# Side-chain swaps in a nanobody against a Papaver histidine-containing phosphotransfer protein

Target, the histidine-containing phosphotransfer protein from Papaver: MQGTLIRQQYDELVRMRGVVGLDFIVNVLTTFCNDMDDIISKLETQHMMRHPYIRPKWIEKIKESSHYVGSDKVTEACNEYQKAKKQRKAAKCERALLQLRREFNHVKSEFLEIIELERKIIRIQLQGPDTPAESTGSSSPRQP

Starting nanobody, numbered sequentially along the chain: EVQLVESGGGLVQAGGSLRLSCVASGISDPLFMQAWYRQPPGNERDWVATIVPTRQYYADSVKGRFTVSRDNAKNTLYLQMNSLEPEDTATYYCWDFSNKIWGQGTLVTVSS

Here is the predicted structure of the unmutated complex.
Amino acid sequence: MQGTLIRQQYDELVRMRGVVGLDFIVNVLTTFCNDMDDIISKLETQHMMRHPYIRPKWIEKIKESSHYVGSDKVTEACNEYQKAKKQRKAAKCERALLQLRREFNHVKSEFLEIIELERKIIRIQLQGPDTPAESTGSSSPRQP
Amino acid sequence: EVQLVESGGGLVQAGGSLRLSCVASGISDPLFMQAWYRQPPGNERDWVATIVPTRQYYADSVKGRFTVSRDNAKNTLYLQMNSLEPEDTATYYCWDFSNKIWGQGTLVTVSS
Repeated sequence: MQGTLIRQQYDELVRMRGVVGLDFIVNVLTTFCNDMDDIISKLETQHMMRHPYIRPKWIEKIKESSHYVGSDKVTEACNEYQKAKKQRKAAKCERALLQLRREFNHVKSEFLEIIELERKIIRIQLQGPDTPAESTGSSSPRQP
Repeated sequence: EVQLVESGGGLVQAGGSLRLSCVASGISDPLFMQAWYRQPPGNERDWVATIVPTRQYYADSVKGRFTVSRDNAKNTLYLQMNSLEPEDTATYYCWDFSNKIWGQGTLVTVSS
């Protein structure tokens, strides 16, 4: 996928930024990435410790989160891990977890690009909208 | 086609509670961000609350009294309204940012 649903819906996030506050997009995307990273890390640790059972709550949360951002490949990796774990196929479990991390890192990289852009917009707004050396983003709220 | 239908509005005395629902039908895309707005009589629509996967945001006028939530299995967005005041009288609308649609609204009237 060339971009997540979030990148495709960026104008809507900008509209809500105007309503909620200047740091809205940074907060939403940062929290999402941190929560996903934490859950995937827990799953990786569980695998490294050779835990015999899947923690369904963690997998379900990863799948739910991937659904919100339109990342079918994260969901596919979760499904492959569950299947391989039930079949006790350790090599397939390892490959599925590596694919899961790889696909999430792709989503995270896209989100980090957006976060960095938004942080620049925030800095410009705090310095003033007429600074001649920098481009400014729109600070006016957009309403539905 | 996606449609949003609000329900749960009505007449309530000040200090009372209501729970609004917004049921989405015909959904083909994930619902990342959804919101509640309200339109008091004779006024423009004001933002009330927004929900995203990990966080909720509220207008200052409703913080601590209103709670937005959702049940993805039922494609339903909720607004729990407690400690209602006459100033909360409005038609309440749900908004889905992904499909860019409004519901038809549900009227809340708070009597003193």

All structures and binding effects here are computed predictions, not experimental measurements.

## 1. Positions 32, 55 and 57

The first variant changes the binder's phenylalanine 32 to leucine, arginine 55 to tyrosine and tyrosine 57 to phenylalanine. Predicted affinity falls sharply, so the starting design remains the incumbent, the best so far.

Originally, Phe32 in CDR1 rests against the target's Ile6, Val28 and Tyr68. In CDR2, Arg55 meets target Thr31, and Tyr57 covers target Val20, Phe24 and Val28. The variant has no reliable binding arrangement, leaving its contacts unknown and the cause unassigned.

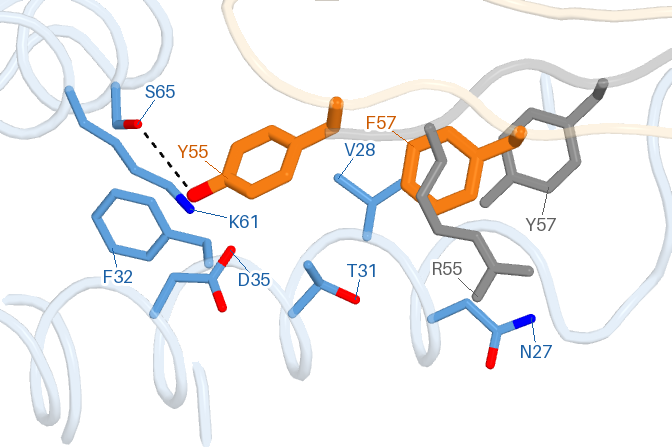
Tyrosine 57 to phenylalanine and arginine 55 to tyrosine near target Asn27, Val28 and Thr31, with old side chains gray, new ones orange and target residues blue. Here and below, any dashes link polar atoms that lie close in one sampled model; the discussion ignores those that don't recur across predictions.

## 2. Positions 32 and 98

Phenylalanine 32 to leucine is paired with serine 98 to methionine in CDR3. This variant badly underperforms in silico and is dropped.

Again, its placement on the target is uncertain. Methionine lacks the hydroxyl of Ser98, which hydrogen-bonds to target Gln9, and leucine offers less surface than phenylalanine. Either could matter.

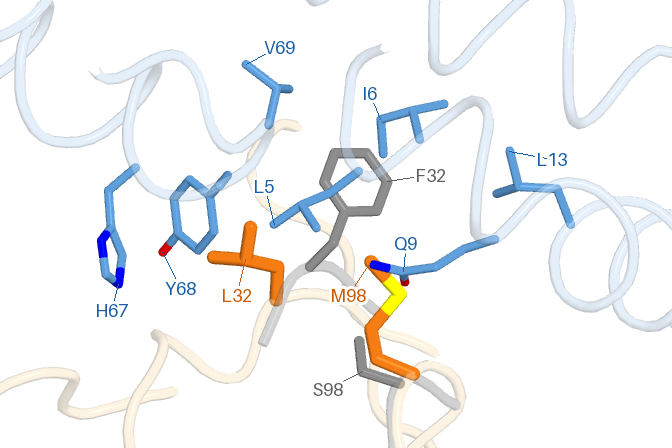
Phenylalanine 32 to leucine and serine 98 to methionine, overlaid on the earlier pose near target Ile6, Gln9 and Tyr68.

## 3. Position 31

Leucine 31 to arginine, in CDR1, leaves predicted affinity essentially unchanged. The incumbent stays.

Both side chains only graze target Tyr68, which probably explains why such different chemistries are tolerated. Elsewhere, binder Phe32 gains packing on target Leu13 and Val69, while binder Lys100 loses its packing on target Glu12.

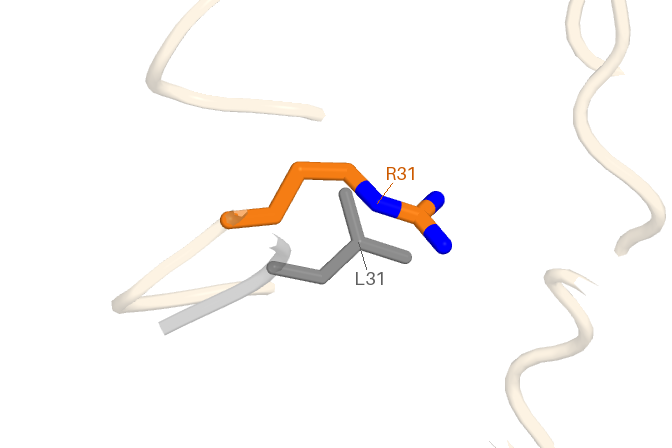
Leucine 31 to arginine, with no target residue near enough to draw.

## 4. Position 52

Valine 52 to asparagine, in CDR2, is predicted to destabilize the complex severely and is discarded.

Val52 lies against target Val28, and the variant yields no trustworthy pose. Asparagine is similar in size but polar. Burying its amide against a hydrocarbon surface would likely cost hydrogen bonds to water without replacing them.

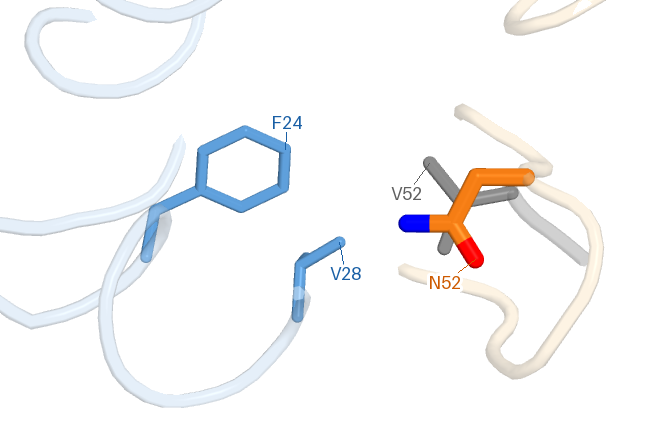
Valine 52 to asparagine, overlaid on the earlier pose beside target Phe24 and Val28.

## 5. Positions 31, 57 and 97

This variant combines leucine 31 to arginine, tyrosine 57 to phenylalanine and phenylalanine 97 to serine. It outperforms the starting design in silico and becomes the incumbent.

Arg31 remains peripheral, and Phe57 keeps the tyrosine's packing on target Val20, Phe24 and Val28. In CDR3, Phe97 lay against target Glu12 and Met16; Ser97 retains Glu12 and hydrogen-bonds to target Gln9. A small polar residue plausibly suits these polar neighbors, though the swaps share the credit.

Binder Arg55 also gains a hydrogen bond to target Asn27, while binder Lys100 loses its salt bridge with Glu12.

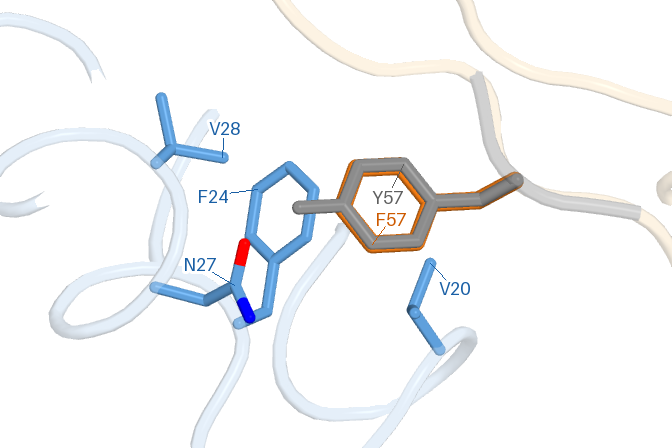
Tyrosine 57 to phenylalanine beside target Val20, Phe24, Asn27 and Val28.

## 6. Position 31

Arginine 31 to lysine makes no appreciable difference in silico, so arginine stays.

Lysine preserves the positive charge and, like arginine, merely brushes target Tyr68. In this pose, the position seems to contribute little.

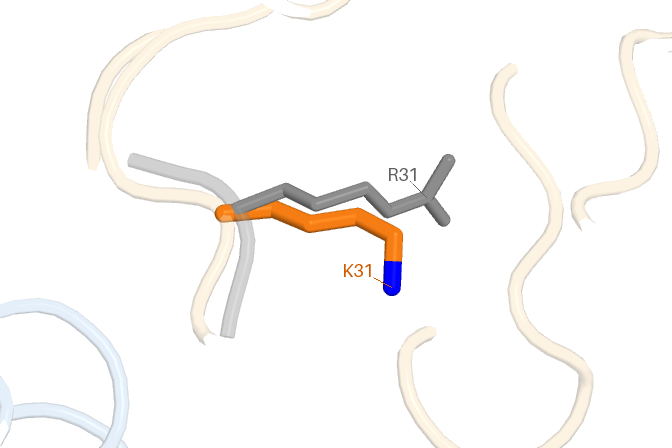
Arginine 31 to lysine, with no target residue within drawing range.

## 7. Position 53

With proline 53 to valine in CDR2, predicted affinity rises. This variant is the new incumbent.

Proline leaned on target Tyr68, whereas valine nestles against the target's Val28, Phe32 and Val69. Its branched hydrocarbon appears to fit this hydrophobic cluster, and removing proline may also relax the loop.

The surroundings adjust too. Binder Val52 reaches target Phe24, and framework Asn72 hydrogen-bonds to target His67. The binder's own Phe32 leaves target Val28 and Tyr68 and picks up Gln9.

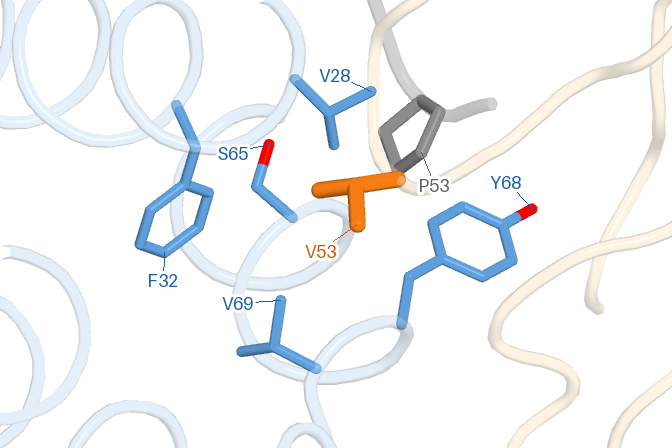
Proline 53 to valine among target Val28, Phe32, Tyr68 and Val69.

## 8. Position 54

Threonine 54 to serine, in CDR2, is expected neither to help nor to hurt, and is not kept.

Threonine only skims the target's Thr31, Asp35, Lys61 and Ser65, and serine still skims Thr31 and Asp35. The missing methyl group apparently had little to do.

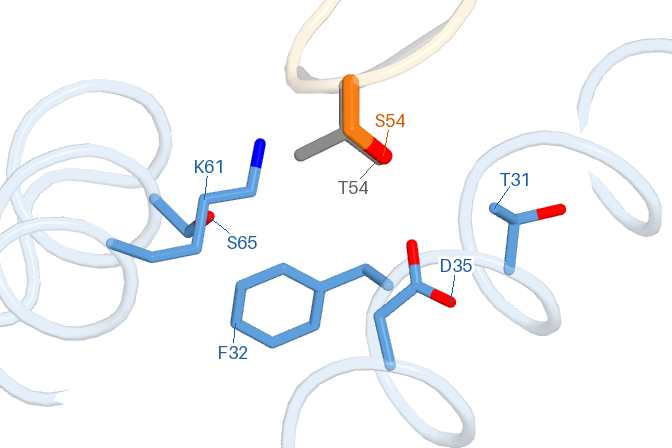
Threonine 54 to serine near target Thr31, Asp35, Lys61 and Ser65.

## 9. Position 54

For threonine 54 to glutamine, predicted affinity holds level. The incumbent keeps its threonine.

The longer side chain packs against target Lys61 and hydrogen-bonds to target Ser65, yet brings no clear gain. Perhaps the bond only replaces one to water, while fixing a flexible side chain carries its own cost.

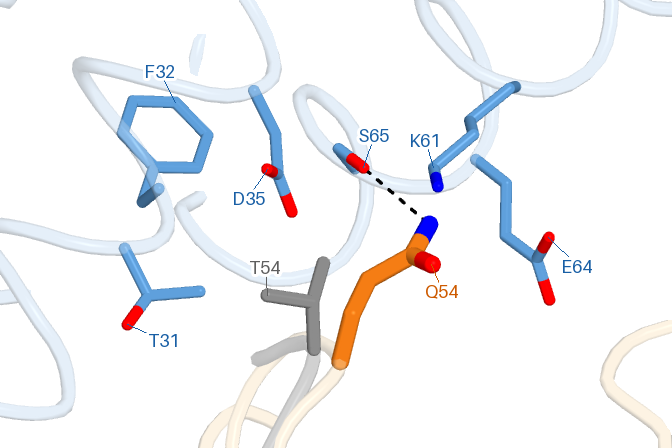
Threonine 54 to glutamine near target Lys61, Glu64 and Ser65.

## 10. Positions 55, 57 and 98

Here arginine 55 to glutamate accompanies phenylalanine 57 to leucine and serine 98 to tryptophan. The combination is expected to hurt binding and is set aside.

Arg55 hydrogen-bonded to target Asn27 and packed on Val28 and Thr31. Glutamate keeps only Thr31 and brings a negative charge close to target Asp35. Leu57 holds target Val20 and Phe24 but loses Asn27 and Val28.

Trp98 packs on target Leu5 and Gln9, where serine had scant contact. Charge repulsion and thinner packing may outweigh that addition, but the effects cannot be separated.

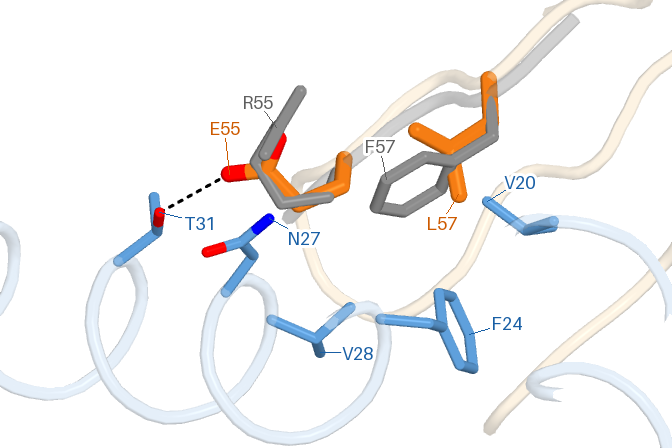
Phenylalanine 57 to leucine and arginine 55 to glutamate near target Phe24, Asn27, Val28 and Thr31.

## 11. Positions 30 and 32

Proline 30 to leucine and phenylalanine 32 to leucine are made together in CDR1. The pair is predicted to stabilize the complex, and both swaps enter the incumbent.

Pro30 packed on the target's Leu5, His67 and Gly70; Leu30 instead makes a backbone hydrogen bond to His67. Leu32 keeps target Leu5, Ile6 and Gln9, gives up Leu13 and Val69, and forms a backbone-to-backbone hydrogen bond with target Tyr68. Binder Asp29 and Arg31 now also rest on His67.

Replacing proline frees a backbone NH, and a smaller residue at 32 may let the loop settle closer. Leu32 also appeared in variants 1 and 2, so its effect may depend on the accompanying swaps.

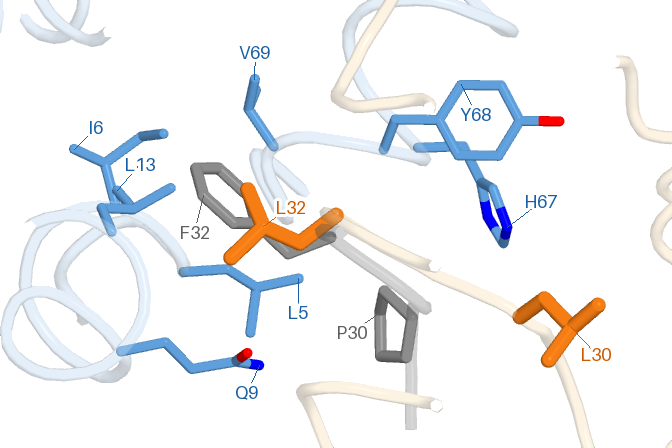
Phenylalanine 32 to leucine and proline 30 to leucine near target Leu5, Ile6, His67 and Tyr68.

## 12. Positions 30, 53 and 54

The swaps are leucine 30 to lysine, valine 53 to phenylalanine and threonine 54 to serine. Predicted affinity falls, and the incumbent stands.

Lys30 forms a salt bridge with target Asp72, and Phe53 extends the valine's contacts to target Ile6, Leu29 and Tyr68. Ser54 stays marginal. However, the backbone hydrogen bonds from binder positions 30 and 32 to target His67 and Tyr68 disappear. The new contacts may come at the price of unseating CDR1.

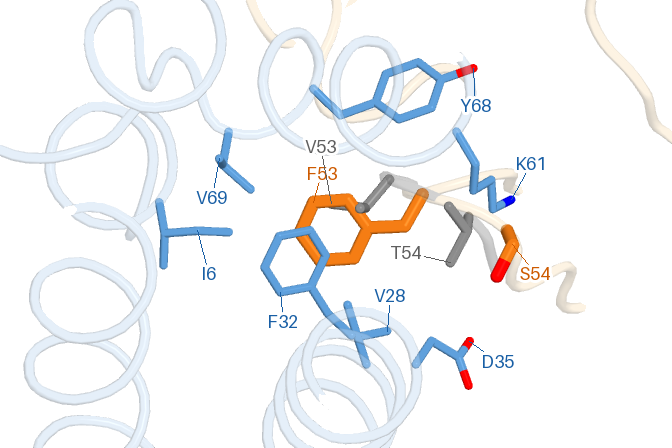
Valine 53 to phenylalanine and threonine 54 to serine near target Val28, Phe32, Asp35 and Tyr68.

## 13. Positions 57 and 97

Phenylalanine 57 to tyrosine comes with serine 97 to arginine. This variant underperforms by a wide margin in silico and is not carried forward.

No dependable pose emerges. Tyrosine adds a hydroxyl to the ring lying over target Val20, Phe24, Asn27 and Val28. Arginine replaces a compact serine that hydrogen-bonded to target Gln9 and touched Glu12. This variant alone cannot show which matters.

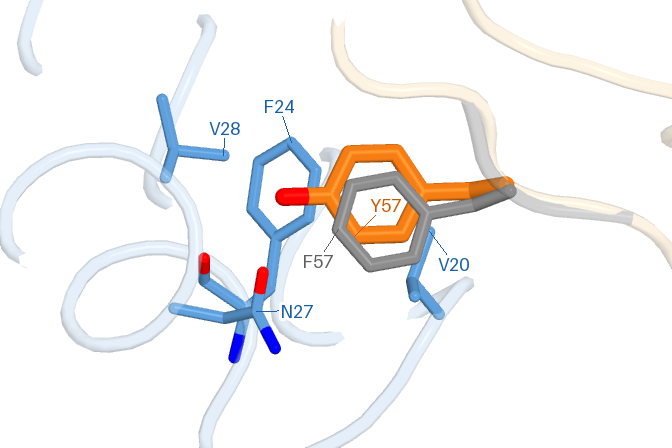
Phenylalanine 57 to tyrosine, overlaid on the earlier pose beside target Val20, Phe24 and Val28.

## 14. Position 57

On its own, phenylalanine 57 to tyrosine is roughly neutral for predicted affinity. Phenylalanine is retained.

Tyrosine still covers target Val20, Phe24 and Val28, while binder Arg55 shifts its hydrogen bond from target Asn27 to Thr31. Either ring seems to serve.

That points to Arg97 as the likely problem in variant 13, despite the opposite charge on target Glu12. It also suggests, without isolating it, that Ser97 drove the gain in variant 5.

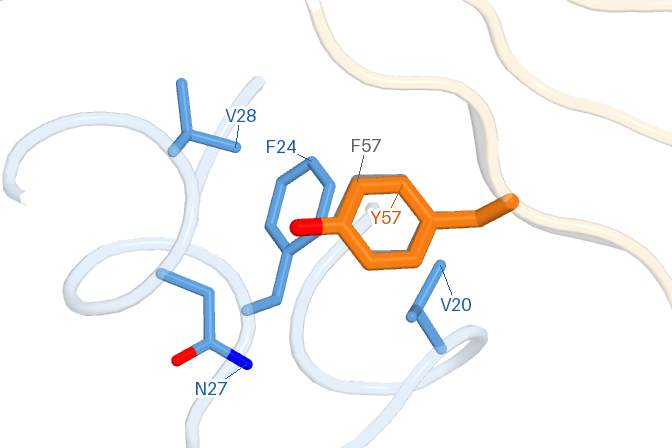
Phenylalanine 57 to tyrosine beside target Val20, Phe24, Asn27 and Val28.

## 15. Positions 29, 33 and 53

Aspartate 29 to glycine and methionine 33 to leucine, both in CDR1, join valine 53 to phenylalanine. Together they are predicted to destabilize the complex, and none is kept.

Gly29 largely gives up the aspartate's contact with target His67. Met33 spanned the target's Glu12, Leu13, Met16 and Phe24, but the shorter, branched leucine reaches only Met16.

Phe53 again touches more of the target than valine, while binder Arg55 loses packing on target Val28 and Thr31. The ring may crowd the site, although it is never tested alone.

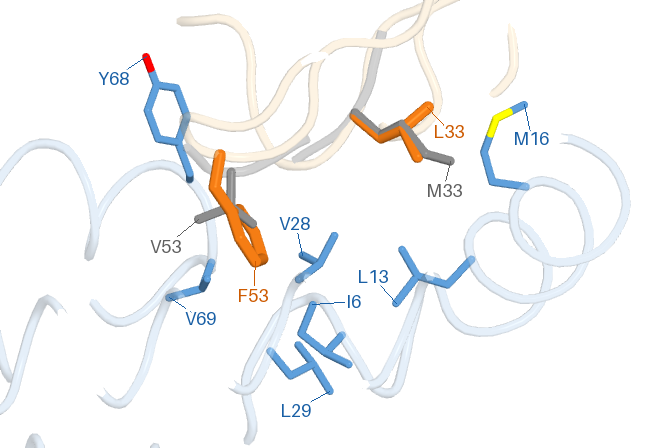
Valine 53 to phenylalanine and methionine 33 to leucine near target Leu13, Met16, Val28 and Val69.

## What this target wants from a binder

Variant 11 is the best overall and far outperforms the starting design in silico. It carries Leu30, Arg31, Leu32, Val53, Phe57 and Ser97.

Its sequence: EVQLVESGGGLVQAGGSLRLSCVASGISDLRLMQAWYRQPPGNERDWVATIVVTRQFYADSVKGRFTVSRDNAKNTLYLQMNSLEPEDTATYYCWDSSNKIWGQGTLVTVSS

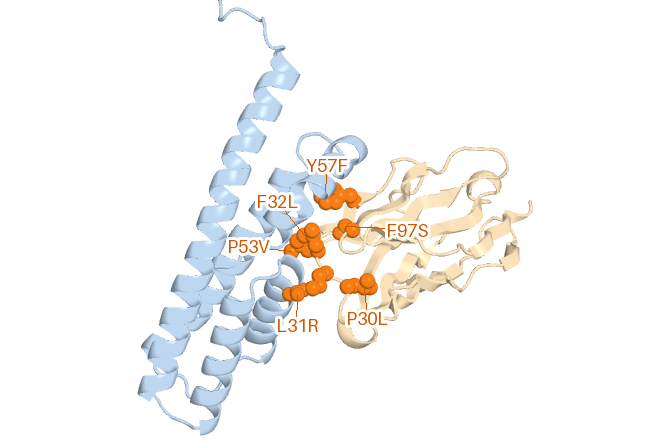
The final complex, with the target pale blue, the binder pale orange and side chains that differ from the start as orange spheres.

The predictions favor nonpolar coverage of the target's helical face. Binder Met33 and framework Trp47 lie around target Met16, while binder Val52, Val53 and Phe57 surround target Val28. Valine suits 52 and 53, and either phenylalanine or tyrosine suits 57.

Around this core, they favor CDR1 backbone hydrogen bonds to target His67 and Tyr68, obtained with leucines at 30 and 32. Binder Arg55 engages target Asn27, and small polar residues at 97 and 98 meet target Gln9. Binder Lys100 again forms a salt bridge with target Glu12 in the final model. Positions 31 and 54 tolerate the alternatives tried.

The clearest things to avoid are asparagine at 52 and arginine at 97. Glutamate at 55, phenylalanine at 53 and leucine at 33 or 57 are also suspect, though only from combined swaps. Extra contacts alone do not ensure higher predicted affinity, particularly when existing ones are displaced.